Engineer: The target is the translation initiation inhibitor YjgF from Acetobacter: MKDKTLTRNARSAASRPHVVQTMGGFVLEGLYAPQFRGMELADQCRAAFEEAVPLLEAHDLTLRDVSRIVCHIADADEFPASFPVFRQFFSTTSPGMTMMWLKNAPSSVPKIMIDLIINVPQDEELEAGAGF

The starting nanobody, numbered sequentially along its chain, is: QWQLVESGGGLVQAGGSLRLSCTASGFTVSTRVMAWYRQTAGNEREWVAFIFSDGVTVYAKSVKGRFTISRDNAKNTVYLQMNSLKPEDTAVYYCATSSDDWRFWDMSHWGQGTPVTVSS

Computed backbone of the complex, before any changes:
């Protein structure tokens, strides 16, 4: 079983979104709504989390594995309208949240972009009994 | 135990102003998100304004430019200055916070509310 592992810095040059393996786990970088134009921030947020699910599943992960949510917010006044979306996807878990407020963001960028941080043990061999 | 006590509500003519206060005990208002919500009869509570721990403020579209959220850390108090009031602003106003600094989408602590009536 062979796997090409991208480095932690592929974010600056690679297509998004994608999963990057880190020293302590994984980061799903660059989530945003694929068709964000004309969407309110809350709808963009929902679409971003829906996009995340299959990407995480490809690595045997789910949103329940997320330890921190990093939000890059281009429209601060719309951000609280997304809170029901966070409740929908994270109602049973307690991830941390980091907010990055983007001043003067142009309308050509998404109103919100999300990175998901997942911390896992360093023993990277498949530990069938340890993973539960 | 965390407590929030609102005050400053009342009856005011359209175009007038009111200042609501929310005094907190059991925690420090500057270390977490503080929010104002409002509720009209038969409806769910809707958010009005937030002040985040880093001082960023955000407003619902219906109140932006008329309402200002602020805090006084020495008094452990959050304010909502409401100007150019409209009859549509008539509601019970609630102060809220979350016990988790990071889960501000799920308000866990609420005041008992202060009613505001705006007459035409």
């Amino acid at each position: 079983m062979k796997d090409k592992t991208l480095t932690r810095n592929a974010r600056s040059a690679a297509s998004r979104p994608h999963v990057v393996q880190t020293m302590g786990g994984f980061v799903l970088e660059g989530l945003y709504a694929p068709q964000f134009r004309g969407m309110e921030l809350a709808d963009q947020c929902r679409a971003a989390f829906e996009e995340a699910v299959p990407l995480l599943e490809a690595h045997d992960l789910t949103l329940r594995d997320v330890s921190r949510i990093v939000c890059h917010i281009a429209d601060a006044d719309e951000f609280p309208a997304s809170f029901p979306v966070f409740r929908q996807f994270f109602s049973t878990t307690s991830p941390g949240m980091t907010m990055m407020w983007l001043k003067n963001a142009p309308s050509s960028v998404p109103k919100i972009m999300i990175d998901l941080i997942i911390n896992v043990p360093q023993d990277e061999e498949l530990e069938a009994g340890a993973g539960f | 135990q965390w407590q929030l006590v609102e005050s400053g509500g009342g009856l005011v003519q359209a175009g007038g102003s009111l200042r609501l206060s929310c005094t907190a005990s059991g925690f420090t208002v500057s270390t977490r998100v503080m929010a104002w919500y409002r509720q009209t009869a038969g409806n769910e509570r809707e958010w009005v304004a937030f002040i985040f721990s880093d001082g960023v403020t955000v407003y619902a579209k219906s109140v932006k430019g008329r309402f200002t959220i602020s805090r006084d850390n020495a008094k452990n108090t959050v304010y909502l200055q409401m100007n150019s009031l409209k009859p549509e602003d008539t509601a019970v106003y609630y102060c809220a916070t979350s016990s988790d600094d990071w889960r501000f989408w799920d308000m866990s602590h609420w005041g008992q509310g202060t009613p505001v009536t705006v007459s035409s």

Analyst: All structures and binding changes here are computational predictions, not experimental observations.

Engineer: What does W105L, in the binder's CDR3, do?

Analyst: Predicted binding stays about the same, so the starting design stands. Tryptophan lies against target F83, F86, R87 and M97. Leucine keeps only the phenylalanines, while binder D106 gains a salt bridge to target R87, which may offset the loss.

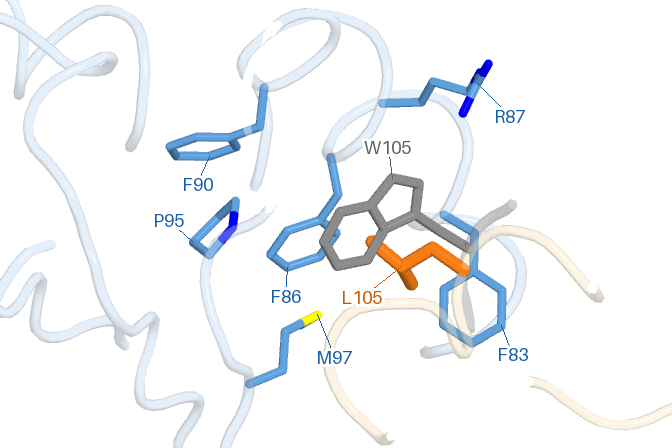
W105L, with the old side chain gray, the new one orange, and target residues including F83, F86, R87 and M97 blue. Dashes in these pictures mark polar contacts in a single prediction; a bond that most other predictions lack is treated as absent in the text.

Engineer: And F52A, in the binder's CDR2?

Analyst: The modelled interface deteriorates. Phenylalanine rests against target F79, M99 and W101, and the alanine mutant has no reliable pose. A methyl group is probably too small to cover that hydrophobic patch.

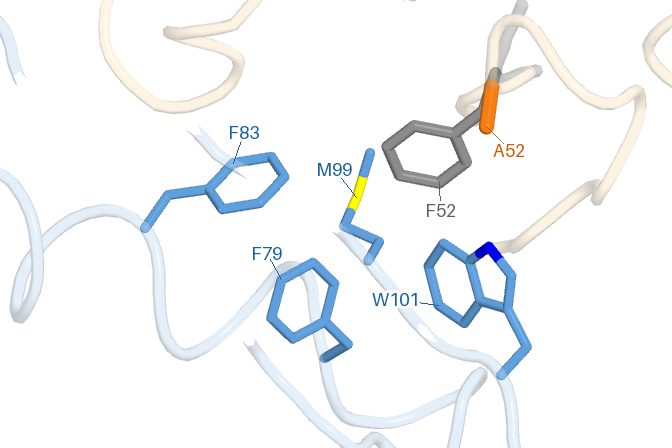
Binder F52A beside target F79, F83, M99 and W101.

Engineer: What about a charge in CDR3, with W105E?

Analyst: That is predicted to impair binding, and the mutant cannot be placed with confidence. Since leucine is tolerated here, the likely problem is putting a carboxylate against target F83 and F86, even with the target's positive R87 nearby.

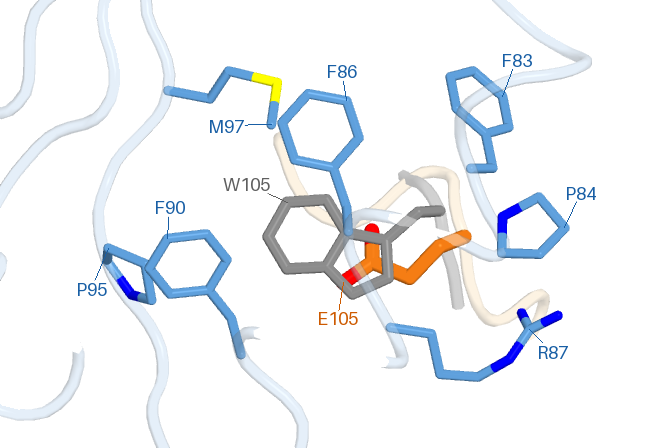
Binder W105E with target residues including F83, F86, R87 and M97.

Engineer: How does the F52I mutant fare?

Analyst: Its modelled interface deteriorates, leaving the pose uncertain. Isoleucine is hydrophobic, but its branched shape may be a poor substitute for a flat ring against target F79, M99 and W101.

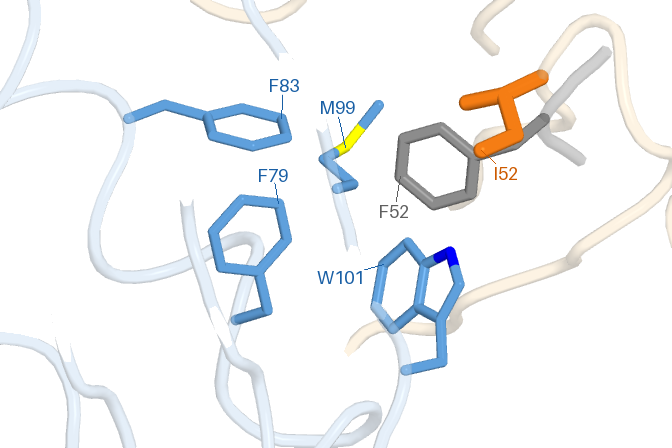
Binder F52I near target F79, F83, M99 and W101.

Engineer: What happens with S53T, in CDR2?

Analyst: It is predicted to improve binding, and this mutant becomes the best design so far. Neither serine nor threonine touches the target consistently, so the contacts do not explain the gain. Threonine's extra methyl group might steady the loop.

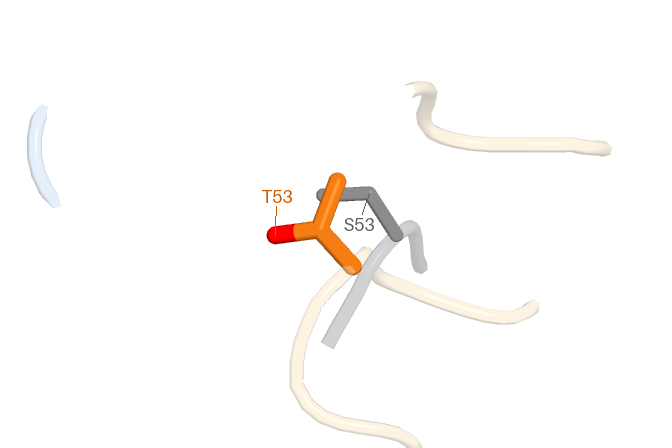
Binder S53T, with no target residue close enough to draw.

Engineer: With S53T in place, what does F52I do?

Analyst: The modelled interface deteriorates sharply. Phenylalanine still meets target F79, M99 and W101 in this background, and isoleucine again gives no dependable pose. The neighbouring threonine does not make the ring dispensable.

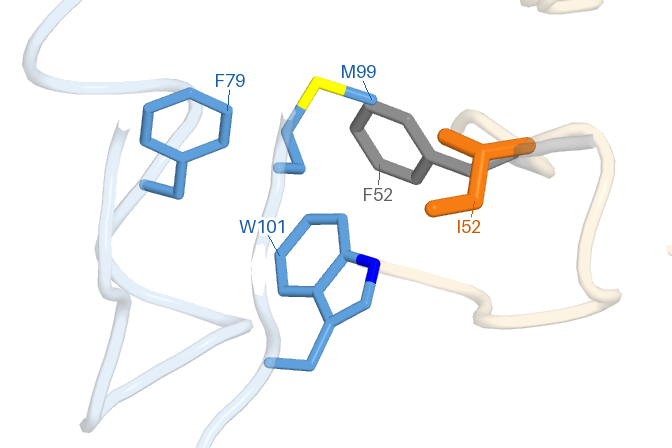
Binder F52I laid onto the earlier design's pose, with target F79, M99 and W101.

Engineer: And F50R, also in CDR2?

Analyst: It is predicted to impair binding severely. The original ring sits against target P80 and F83, whereas the arginine mutant has no trustworthy placement. Those nonpolar side chains probably offer little compensation for burying a charge.

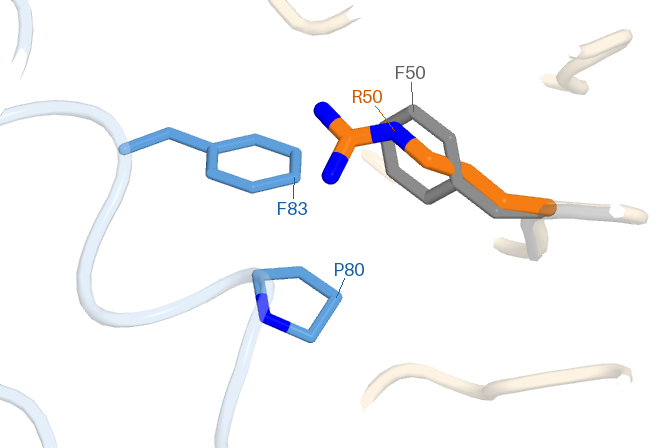
Binder F50R laid onto the earlier design's pose, with target P80 and F83.

Engineer: What comes of F52Y in the binder?

Analyst: The modelled interface deteriorates greatly, and no clear pose emerges. Tyrosine adds only a hydroxyl to the ring that contacts target F79, M99 and W101. That group may lack either room or a hydrogen-bond partner there.

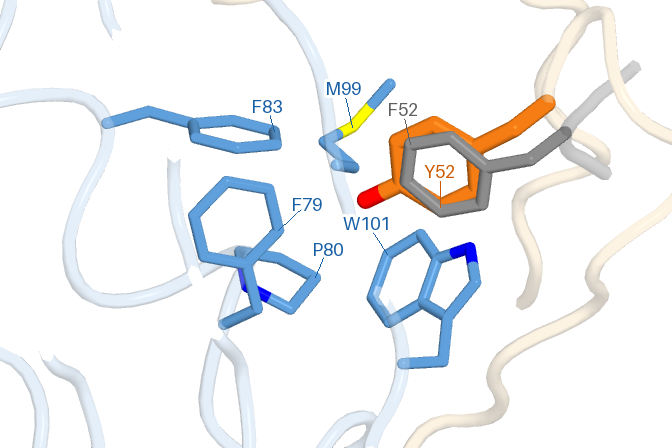
Binder F52Y among target F79, P80, F83, M99 and W101.

Engineer: How about F52W?

Analyst: This mutation is predicted to impair binding, again without a reliable pose. Tryptophan may be too bulky for the same patch. With alanine, isoleucine and tyrosine also losing, the site seems to suit a nonpolar ring of phenylalanine's size.

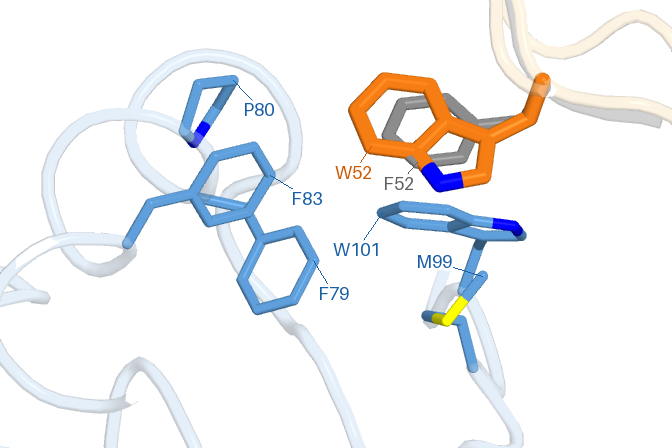
Binder F52W among target F79, P80, F83, M99 and W101.

Engineer: What does F104A do in CDR3?

Analyst: Predicted binding is essentially unchanged, and the mutation is not kept. Phenylalanine touches target F79, F83, M97 and M99, while alanine reaches only F83. Binder W102 and R103 also lose hydrogen bonds to the backbone of target S94 and F90, respectively. The contacts do not explain why these losses are tolerated.

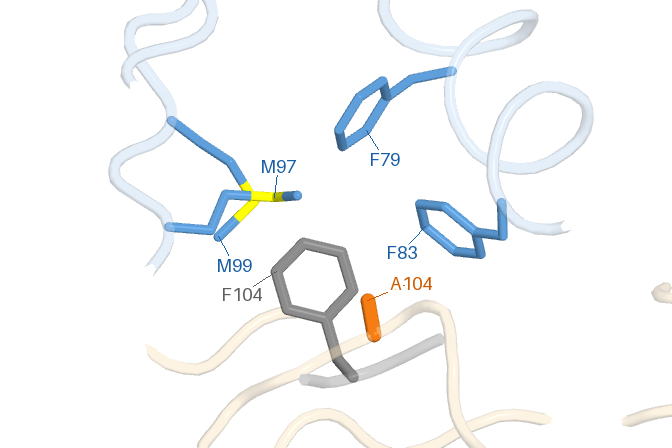
Binder F104A with target F79, F83, M97 and M99.

Engineer: And reversing the neighbouring charge, with R103E?

Analyst: The modelled interface holds about level, so arginine stays. It hydrogen-bonds to the backbone of target F90 and T93 and leans on S94. Glutamate still touches target S94 and hydrogen-bonds to it instead, while binder W102 loses its bond to that residue's backbone. This target loop seems to accept different polar partners.

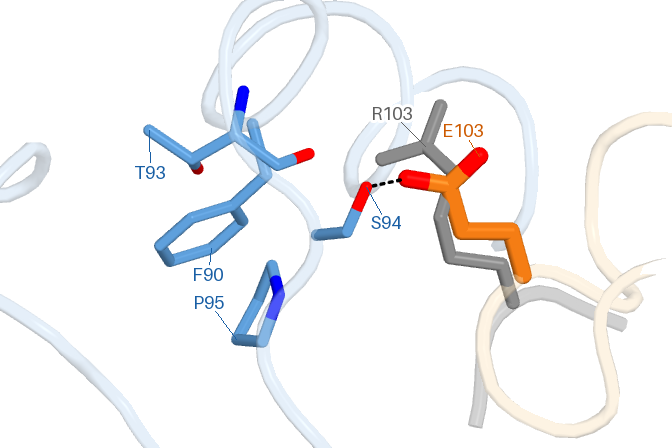
Binder R103E beside target F90, T93, S94 and P95.

Engineer: What is the effect of V58S, in CDR2?

Analyst: The modelled interface improves greatly, and V58S joins S53T in the best design so far. Valine contacts A76, D77 and P80 on a helical stretch of the target. Serine keeps the P80 contact and hydrogen-bonds to the backbone of A76. That bond plausibly drives the gain, which comes even though binder W102 loses its bond to the backbone of target S94.

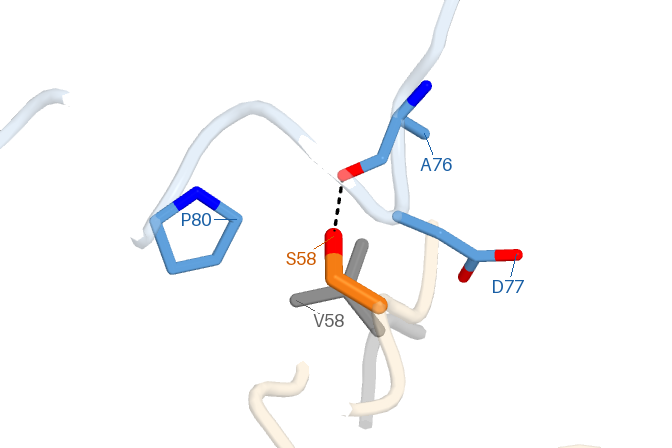
Binder V58S next to target A76, D77 and P80.

Engineer: What if that serine becomes isoleucine, S58I?

Analyst: Binding is predicted to be heavily impaired, and the pose becomes uncertain. Isoleucine has no hydroxyl to offer the backbone of target A76, and its bulk may crowd the helix.

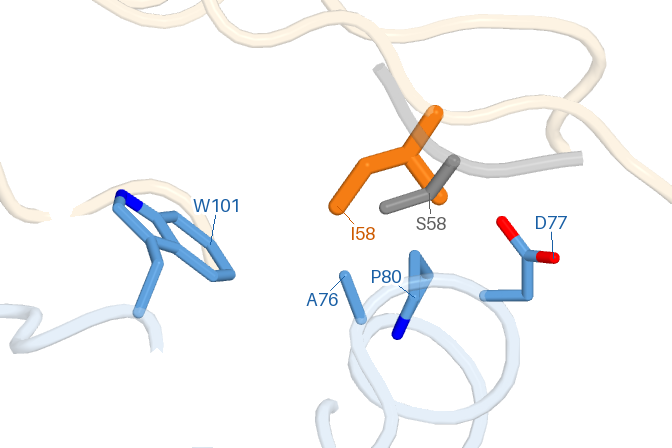
Binder S58I with target A76, D77, P80 and W101.

Engineer: How does W102N, in CDR3, turn out?

Analyst: It is predicted to improve binding and is carried forward. In the best design so far, tryptophan touches only target G96. Asparagine touches both P95 and G96, and binder D100 gains a hydrogen bond to target S94. A smaller polar residue may let CDR3 settle more closely against this loop.

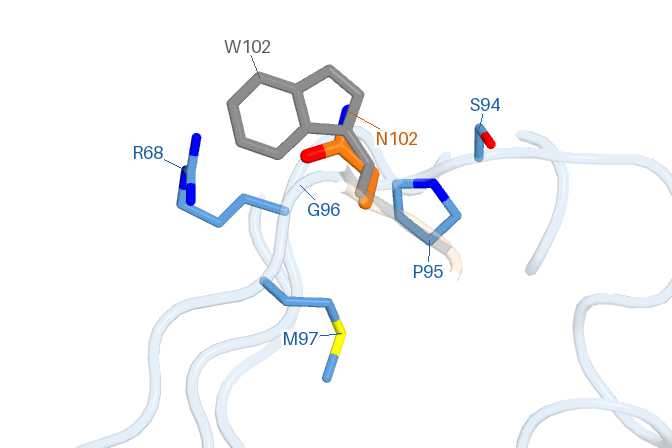
Binder W102N near target R68, S94, P95, G96 and M97.

Engineer: What does F50R do in this background?

Analyst: The modelled interface deteriorates drastically. This time there is a pose, with arginine touching target P80 and F83 as phenylalanine does. However, binder S58 loses its bond to target A76, and binder F104 loses contact with target F79. Binder N102 gains packing against target S94 and a hydrogen bond to its backbone, apparently too little to compensate. Arginine seems to unsettle its surroundings even while keeping the same partners.

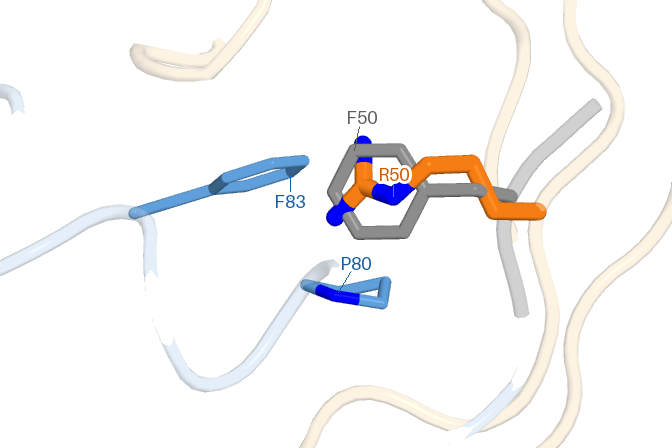
Binder F50R beside target P80 and F83.

Engineer: And S58G, in CDR2?

Analyst: That is predicted to impair binding strongly. Glycine only grazes target A76 and D77, giving up serine's hydrogen bond and its contact with target P80. Binder F52 also loses contact with target F83. The binder's framework residue W47 now reaches target D77, and binder R103 bonds to the backbone of target S91, but these do not rescue it. Taken with valine and isoleucine, this suggests that serine's hydroxyl matters as well as its small size.

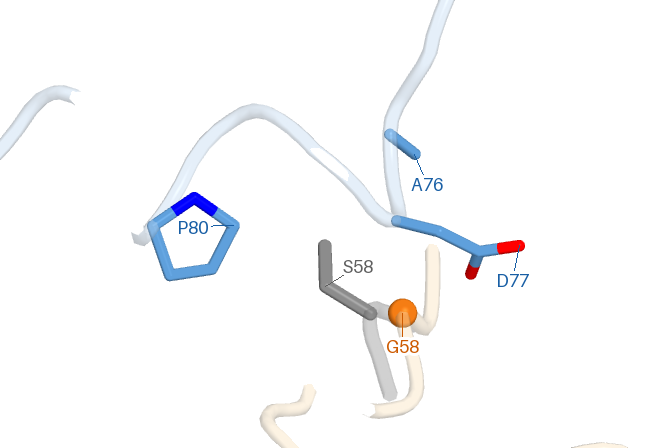
Binder S58G next to target A76, D77 and P80.

Engineer: What about N102V, in CDR3?

Analyst: The modelled interface deteriorates, so asparagine stays. Valine keeps the contacts with target P95 and G96 and adds S94, but binder R103 loses its hydrogen bond to the backbone of target F90. Asparagine beats both valine and tryptophan, which suggests that polarity suits this position better than hydrophobic packing.

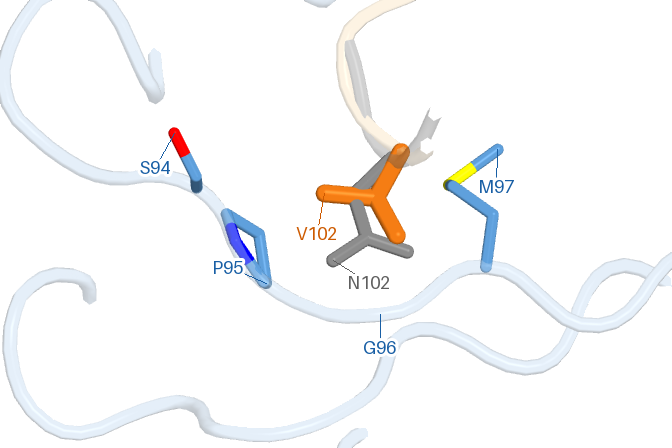
Binder N102V with target S94, P95, G96 and M97.

Engineer: Which design is best overall?

Analyst: The one carrying S53T, V58S and W102N. Together they are predicted to improve binding greatly over the start, and the interface is modelled with confidence. Its sequence is: QWQLVESGGGLVQAGGSLRLSCTASGFTVSTRVMAWYRQTAGNEREWVAFIFTDGVTSYAKSVKGRFTISRDNAKNTVYLQMNSLKPEDTAVYYCATSSDDNRFWDMSHWGQGTPVTVSS

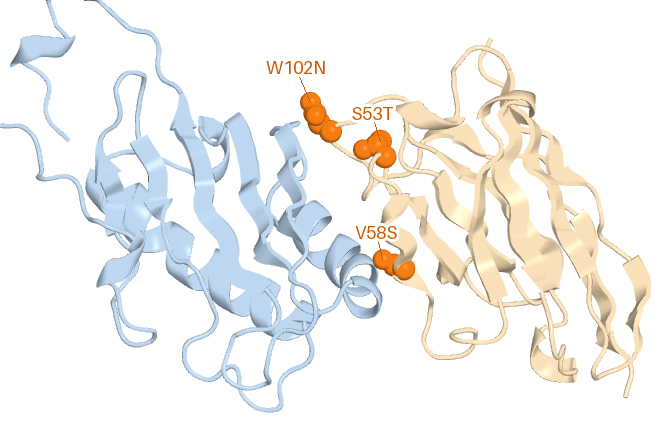
The final complex, with the target pale blue, the binder pale orange, and the side chains changed by S53T, V58S and W102N as orange spheres.

Engineer: So what does this target want from a binder?

Analyst: The predictions favor a hydrophobic centre bordered by polar contacts. In CDR2, they favor phenylalanine at binder position 52, against target F79, F83, M99 and W101, and at position 50, against target P80 and F83. Binder position 58 does best with serine, bonded to the backbone of target A76, and position 53 prefers threonine to serine for reasons the contacts do not reveal.

In CDR3, they favor asparagine at 102, beside target P95 and G96, and a hydrophobic residue at 105, against target F83 and F86. Binder positions 103 and 104 tolerate glutamate and alanine, respectively, so a residue with extensive contacts is not necessarily essential.

Around these, binder W47 meets target P80, binder D54 and V56 meet target W101, and binder Y59 and K64 engage target D77. Binder D100 and D106 pair with target S94 and R87, respectively. No mutant tests how much those binder residues matter.

The predictions argue against replacing binder F52, even with another aromatic residue, and against arginine at 50, glutamate at 105, isoleucine or glycine at 58, and valine at 102.